A nanobody against a T9SS type A sorting domain

The target is a T9SS type A sorting domain-containing protein from a Bacteroidota bacterium, and the sequence used may be just one domain of it.

Target sequence: MVKIYPNPTHQNLTIEGDNLKTIRITDLLGREVFRKELQPKMSRQQIELPVLHSGVYLYTIHTINDTKSGKLLIE

The site is a face of strands with adjoining loops. It includes the target's Leu28, Leu29 and Gly30 in a loop, Val56 and Leu58 on one strand, and Thr67, Ser69, Gly70 and Lys71 on another. The binder is a nanobody, numbered sequentially along its chain.

Starting design: EVQLVESGGGLVQAGGSLRLSCAASGSTSDWFMIGWYRQAPGKQRVVVASILSTGTLLYSNSVKGRFTISRDNAKNTVYLQMNSLKPEDTAVYYCWLLFQSNSSYWGQGTQVTVSS

Predicted complex (target, then binder):
């Protein structure tokens, strides 16, 4: 199971899960605002996002076997 | 829980059209966003078109003007009309439903292949 928090966030993001490969964040139109390769052997990873305008974004996290997407609120 | 079933994919020549359907089973109260992602071979899954619960329609720049998303509330079904198809549109197309709670569901995907 993949978890991402806090949500809402300002710039700090923690991702928990097994076999994490990548995270991608886009605006609602699909324009990429952030991408990072994750470390599959680390089940908990902290990410610092660039400064983003407040609003609703979409994250997509790829693991070896799955894709998890959801909304991310930036404040 | 919700299940999403896509249909309508297939092989079509460049310039042609296809219409995809996504039927949702189960409760969709408190939904936030429903729409279509696609994944080409060797690429990441990316959003194509979506409908927000507010009624707003959103399209990626690569499909704007060629694709139209719509929803039939009575049938709990979302459609993607794809016109002027290009080989670059070749991908597995996934239906995706996101609830206000941030719970989300994927369909199994339907293959669209556009030949030159």

All structures and binding effects described here are computed, and none has been measured. Initially, the binder's CDR1 meets the target's Val56, Leu58 and Lys71, CDR2 meets the leucine loop, and CDR3 runs along Ser69 to Lys71. Every substitution is in the binder, and each mutant is made from, and compared with, the best design so far.

The first mutant, p.Leu58Trp with p.Tyr59Leu, is a far poorer predicted binder. The binder's Leu58 originally rests against the target's Leu28 and Leu29, while its Tyr59 only grazes Leu29. The mutant cannot be placed reliably. Tryptophan may be too bulky beside the loop, but the two effects cannot be separated.

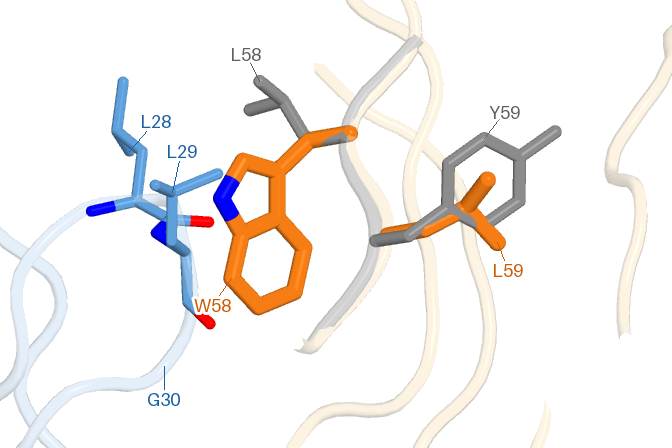
Substitutions p.Leu58Trp and p.Tyr59Leu, overlaid on the earlier pose near target Leu28, Leu29 and Gly30, with old side chains gray, new ones orange and target residues blue. Throughout, dashed lines are the polar contacts of just the one model drawn; the description keeps to bonds found in a majority of the models.

In CDR3, p.Leu98Arg alone gives a far poorer predicted binder. The leucine lies against the target's Gly70 and Lys71, whereas arginine yields no dependable model of the complex. A long, positive side chain probably suits neither the close approach to glycine nor the neighbouring lysine.

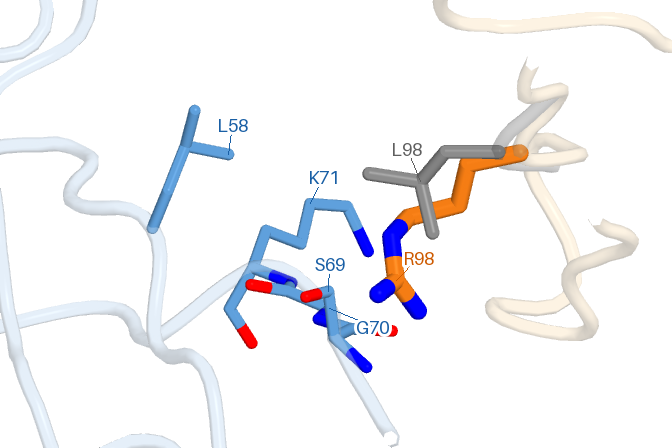
Substitution p.Leu98Arg, overlaid on the earlier pose near target Leu58, Ser69, Gly70 and Lys71.

Combining p.Leu98Val with p.Phe99Tyr produces a poorer predicted binder, again with an uncertain placement. The binder's Phe99 hardly reaches the target's Lys71, so suspicion falls on valine, which is nonpolar but may be too short to cover Gly70 and Lys71 as leucine does.

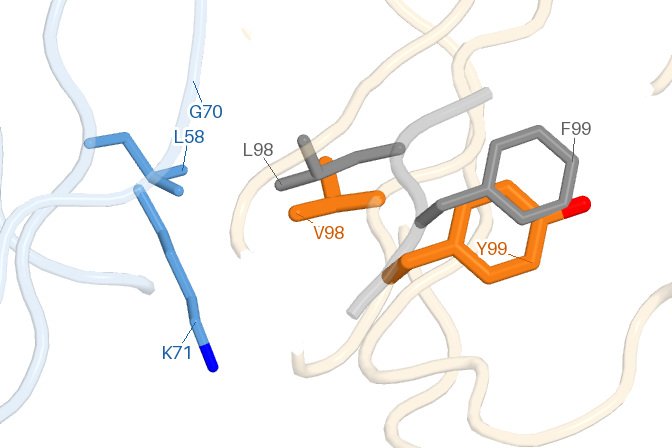
Substitutions p.Leu98Val and p.Phe99Tyr, with target Leu58, Gly70 and Lys71.

With p.Trp96His and p.Phe99Glu, predicted binding is essentially unchanged. Tryptophan covers the target's Leu58, Ser69 and Gly70, but the smaller histidine only brushes Ser69, and Glu99 stays at the margin of Lys71. Elsewhere, the binder's Phe32 trades target Val56 for Leu28, its Leu52 also reaches Leu28, and its Arg45 gains a backbone hydrogen bond to target His62, while its Ser104 loses one to Ser69. These shifts may offset the lost packing. The starting design is retained.

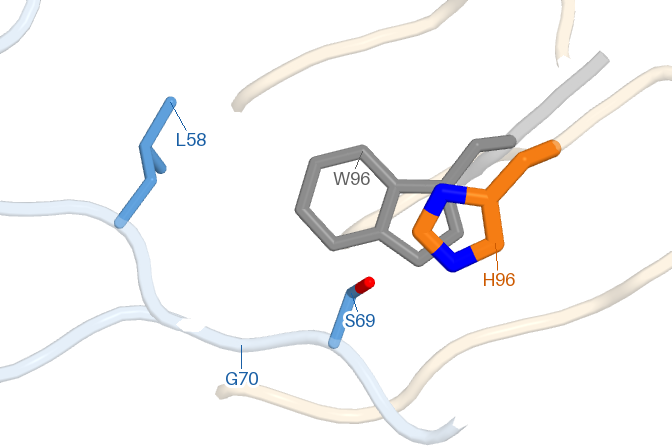
Substitution p.Trp96His, with target Leu58, Ser69 and Gly70.

The pair p.Trp96Leu and p.Asn102Gln makes a far poorer predicted binder, with no trustworthy binding geometry. The original Asn102 sits against the target's Gly70 and Lys71 and hydrogen-bonds to the Lys71 backbone. Glutamine's extra methylene could misplace the amide, although the loss of the aromatic ring at 96 may also matter.

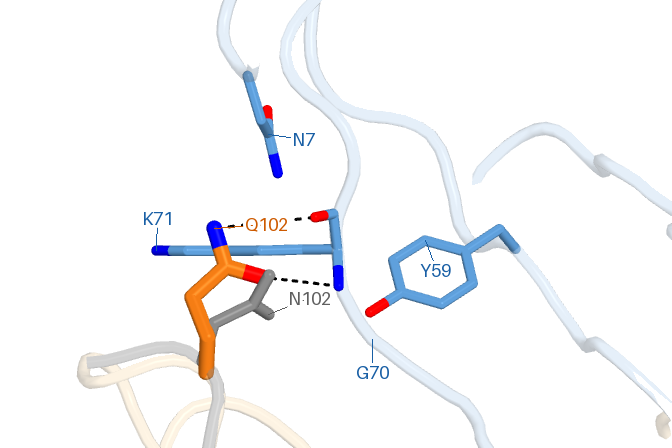
Substitution p.Asn102Gln, with target Asn7, Tyr59, Gly70 and Lys71.

When p.Leu58Trp is paired with p.Tyr59Gln, the result is a far poorer predicted binder. No convincing arrangement replaces the leucine's contact with target Leu28 and Leu29. The recurrence points toward tryptophan, though both mutants carrying it also lose the aromatic ring at binder position 59.

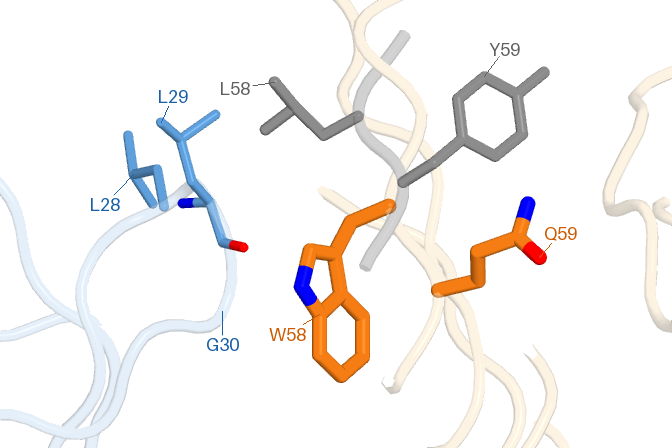
Substitutions p.Leu58Trp and p.Tyr59Gln, with target Leu28, Leu29 and Gly30.

The mutant carrying p.Met33Ile and p.Gln100Glu is about as good a predicted binder as the starting design. Isoleucine keeps methionine's contact with the target's Leu58. Glutamate keeps the backbone hydrogen bond to target Lys71 and adds a salt bridge with it. Other contacts come and go, including a loss of the binder's Trp96 from target Leu58. An exposed ion pair often gains little over hydration, which may be the case here. Neither substitution is kept.

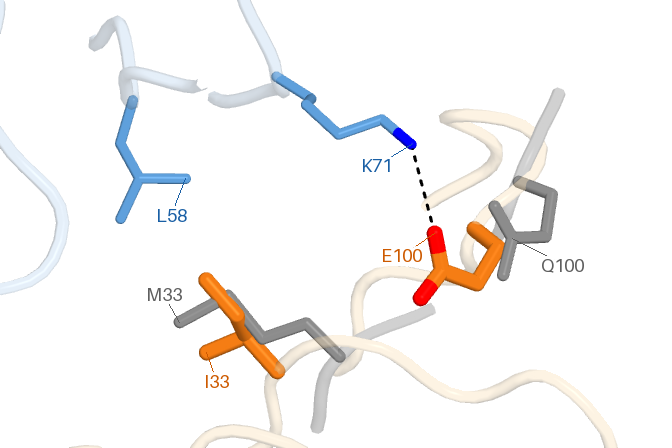
Substitutions p.Met33Ile and p.Gln100Glu, with target Leu58 and Lys71.

Introducing p.Met33Lys and p.Asn102Leu leaves a far poorer predicted binder whose position is unresolved. Lysine would bring a charge to the target's nonpolar Leu58, and leucine cannot make asparagine's side-chain hydrogen bond to the Lys71 backbone. Either could be responsible.

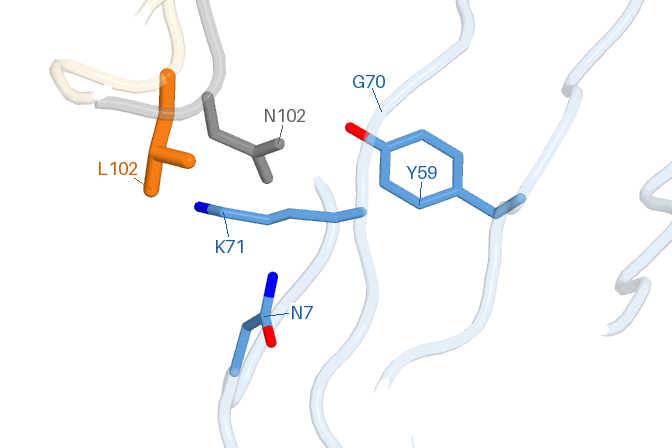
Substitution p.Asn102Leu, overlaid on the earlier pose near target Asn7, Tyr59, Gly70 and Lys71.

The single substitution p.Leu58Met yields a better predicted binder. Methionine preserves the contacts with the target's Leu28 and Leu29 and extends to Gly30. Its unbranched, flexible chain plausibly follows the loop more closely than leucine can. The binder's Leu52 also reaches target Leu28, and its Tyr37 hydrogen-bonds to Ser69 as its Ser104 lets go of that residue. This mutant becomes the best design so far.

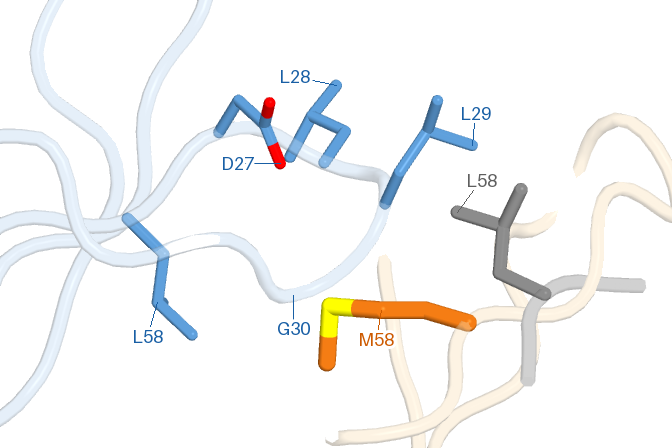
Substitution p.Leu58Met, with target Asp27, Leu28, Leu29, Gly30 and Leu58.

Adding p.Tyr59Phe and p.Gln100Leu makes a better predicted binder. Where tyrosine skims the target loop, Phe59 forms a backbone-to-backbone hydrogen bond with Leu29. Leu100 gives up glutamine's side-chain hydrogen bond to target Lys71 but keeps the backbone one. The binder's Met58 now also touches target Leu58, and its Asn102 settles against Gly70. Since the new bond involves only backbone atoms, the gain may reflect a small repositioning. Both substitutions are carried forward.

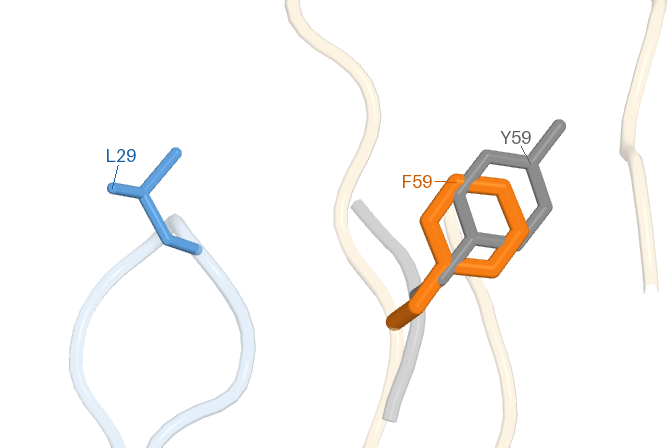
Substitution p.Tyr59Phe, with target Leu29.

Together, p.Trp96Asp and p.Leu100Trp give a far poorer predicted binder, and no credible complex emerges. Aspartate would put a charge where tryptophan covers the target's Leu58, Ser69 and Gly70, which is probably harder to accommodate than histidine. The added bulk at 100, whose backbone had bonded to target Lys71, could contribute.

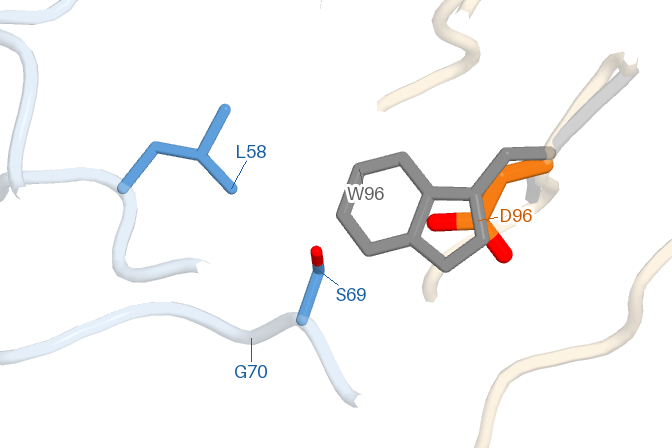
Substitution p.Trp96Asp, overlaid on the earlier pose near target Leu58, Ser69 and Gly70.

On its own, p.Met58Lys results in a far poorer predicted binder, lacking a well-defined placement. Methionine lies against the target's Leu28, Leu29, Gly30 and Leu58. Lysine is also long and flexible, so the likely problem is the cost of stripping water from its charge among these nonpolar residues.

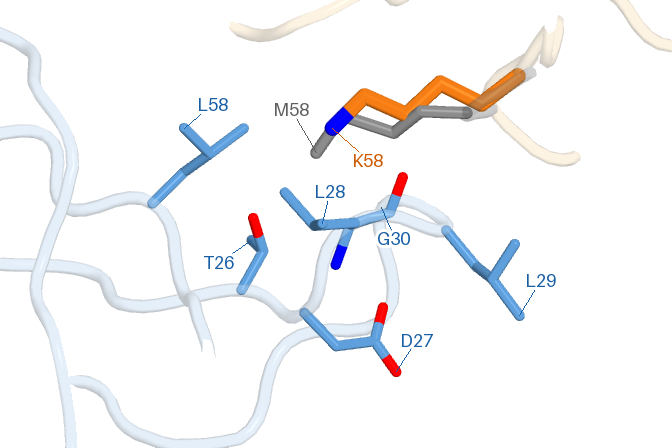
Substitution p.Met58Lys, with target Thr26, Asp27, Leu28, Leu29, Gly30 and Leu58.

The combination of p.Leu52Tyr and p.Leu98Met is a far poorer predicted binder, and its contacts cannot be assigned with confidence. The original leucines meet target Leu28 and the Gly70–Lys71 stretch, respectively. Tyrosine may crowd the loop, or methionine may fit the strand less well than leucine.

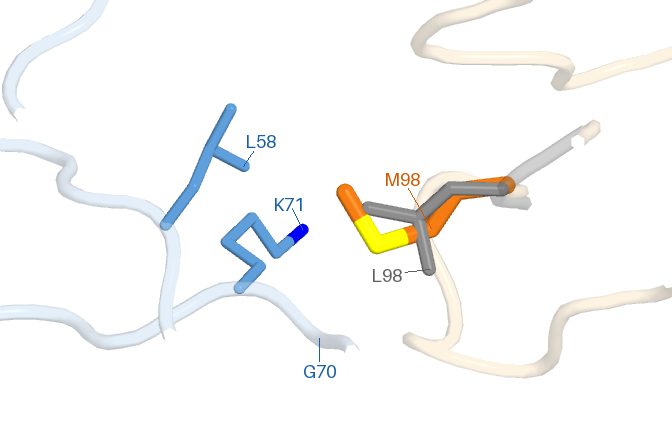
Substitution p.Leu98Met, with target Leu58, Gly70 and Lys71.

With p.Phe32Trp and p.Leu52Ile, the nanobody is a better predicted binder. Tryptophan retains phenylalanine's contacts with the target's Val56 and Lys71 and also reaches Leu28, which Ile52 touches just as leucine did. The binder's Met58 shifts from target Leu58 to Thr26, and its Trp96 takes over from its Tyr37 in hydrogen-bonding to Ser69. The larger ring spanning strand and loop is an attractive explanation, but isoleucine may share the credit. Both enter the best design so far.

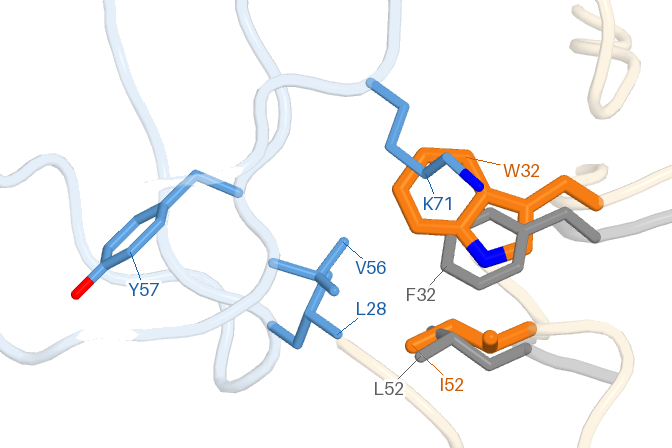
Substitutions p.Phe32Trp and p.Leu52Ile, with target Leu28, Val56, Tyr57 and Lys71.

The mutant with p.Phe59Tyr and p.Asn102Asp is a far poorer predicted binder. In this background, either ring at 59 only skims the target's Leu29 and Gly30. Asp102, however, loses asparagine's packing and its hydrogen bond to the target's Lys71 backbone, keeping only glancing contact with Lys68 and Lys71. Aspartate lacks the amide's hydrogen-bond donor, which may explain this. The binder's Trp32 also leaves target Leu28.

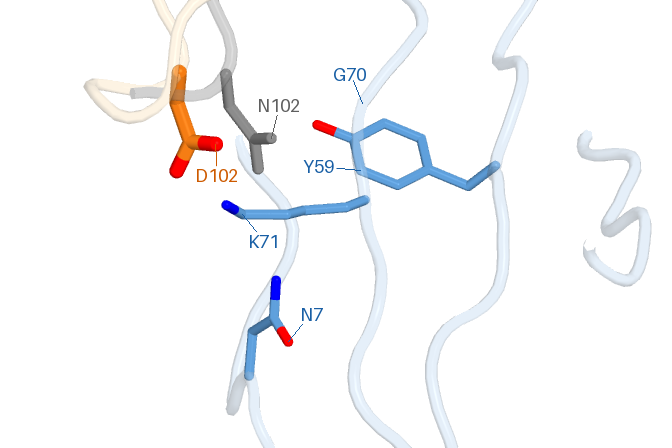
Substitution p.Asn102Asp, with target Asn7, Tyr59, Gly70 and Lys71.

Pairing p.Phe59Tyr with p.Leu100Gln gives neither a better nor a poorer predicted binder, and neither change is kept. Tyr59 remains peripheral, and Gln100 hydrogen-bonds to target Lys71, which leucine now scarcely reaches. The earlier benefit at these positions thus seems to depend on the background. Tyrosine's acceptance here also implicates Asp102 in the preceding loss.

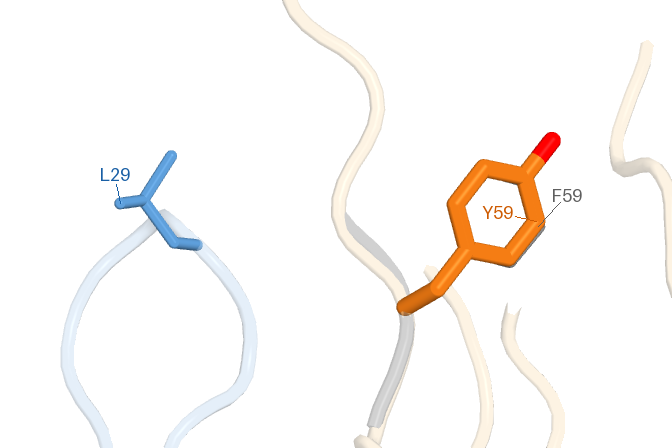
Substitution p.Phe59Tyr, with target Leu29.

Substituting p.Met58Lys and p.Phe59Thr produces a far poorer predicted binder, with no reliable placement. Methionine's packing against the target's Thr26, Leu28 and Gly30 is no longer evident. Lysine alone was already damaging, so little can be learned about threonine at the peripheral position 59.

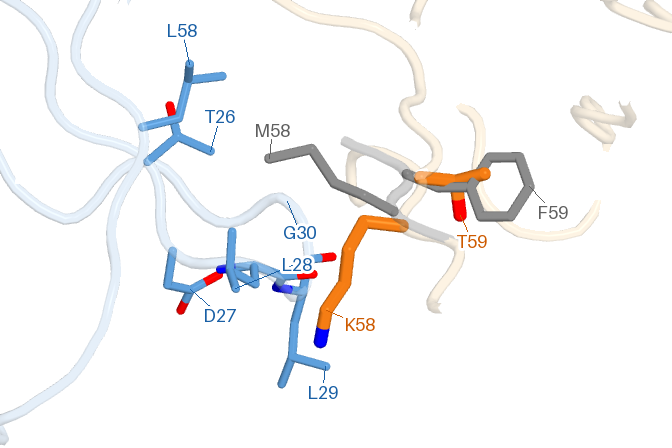
Substitutions p.Met58Lys and p.Phe59Thr, overlaid on the earlier pose near target Thr26, Asp27, Leu28, Leu29, Gly30 and Leu58.

The best design overall carries p.Phe32Trp, p.Leu52Ile, p.Leu58Met, p.Tyr59Phe and p.Gln100Leu. It is a far better predicted binder than the starting design, and its interface is modelled with confidence.

Final design: EVQLVESGGGLVQAGGSLRLSCAASGSTSDWWMIGWYRQAPGKQRVVVASIISTGTLMFSNSVKGRFTISRDNAKNTVYLQMNSLKPEDTAVYYCWLLFLSNSSYWGQGTQVTVSS

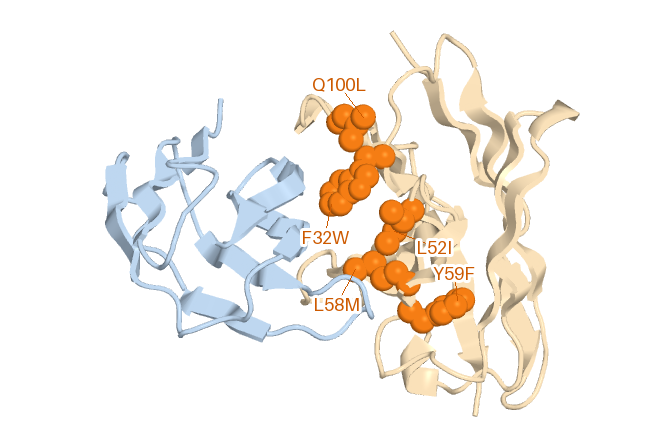
The final complex, with the target pale blue, the binder pale orange and the side chains that differ from the start as orange spheres.

The predictions favor nonpolar cover for the target's leucine loop and the adjacent strand. On the binder, this means methionine at 58, tryptophan at 32 together with isoleucine at 52, and methionine or isoleucine at 33. Along the target's Ser69 to Lys71, they favor Leu98, the amide of Asn102 and a ring at 96, where histidine appears tolerable in place of tryptophan. The binder's framework residues Tyr37, Gln44, Arg45 and Trp106, never varied, add hydrogen bonds at the target's Thr60, Thr22 and Arg24, His62, and Thr67, respectively. Binder positions 99 and 100 appear more permissive, and 59 accepts phenylalanine or tyrosine. The clearest things to avoid are lysine at 58 and arginine at 98. On evidence from paired substitutions only, the predictions also disfavor tryptophan at 58, lysine at 33, aspartate or leucine at 96, and the tested replacements of Asn102.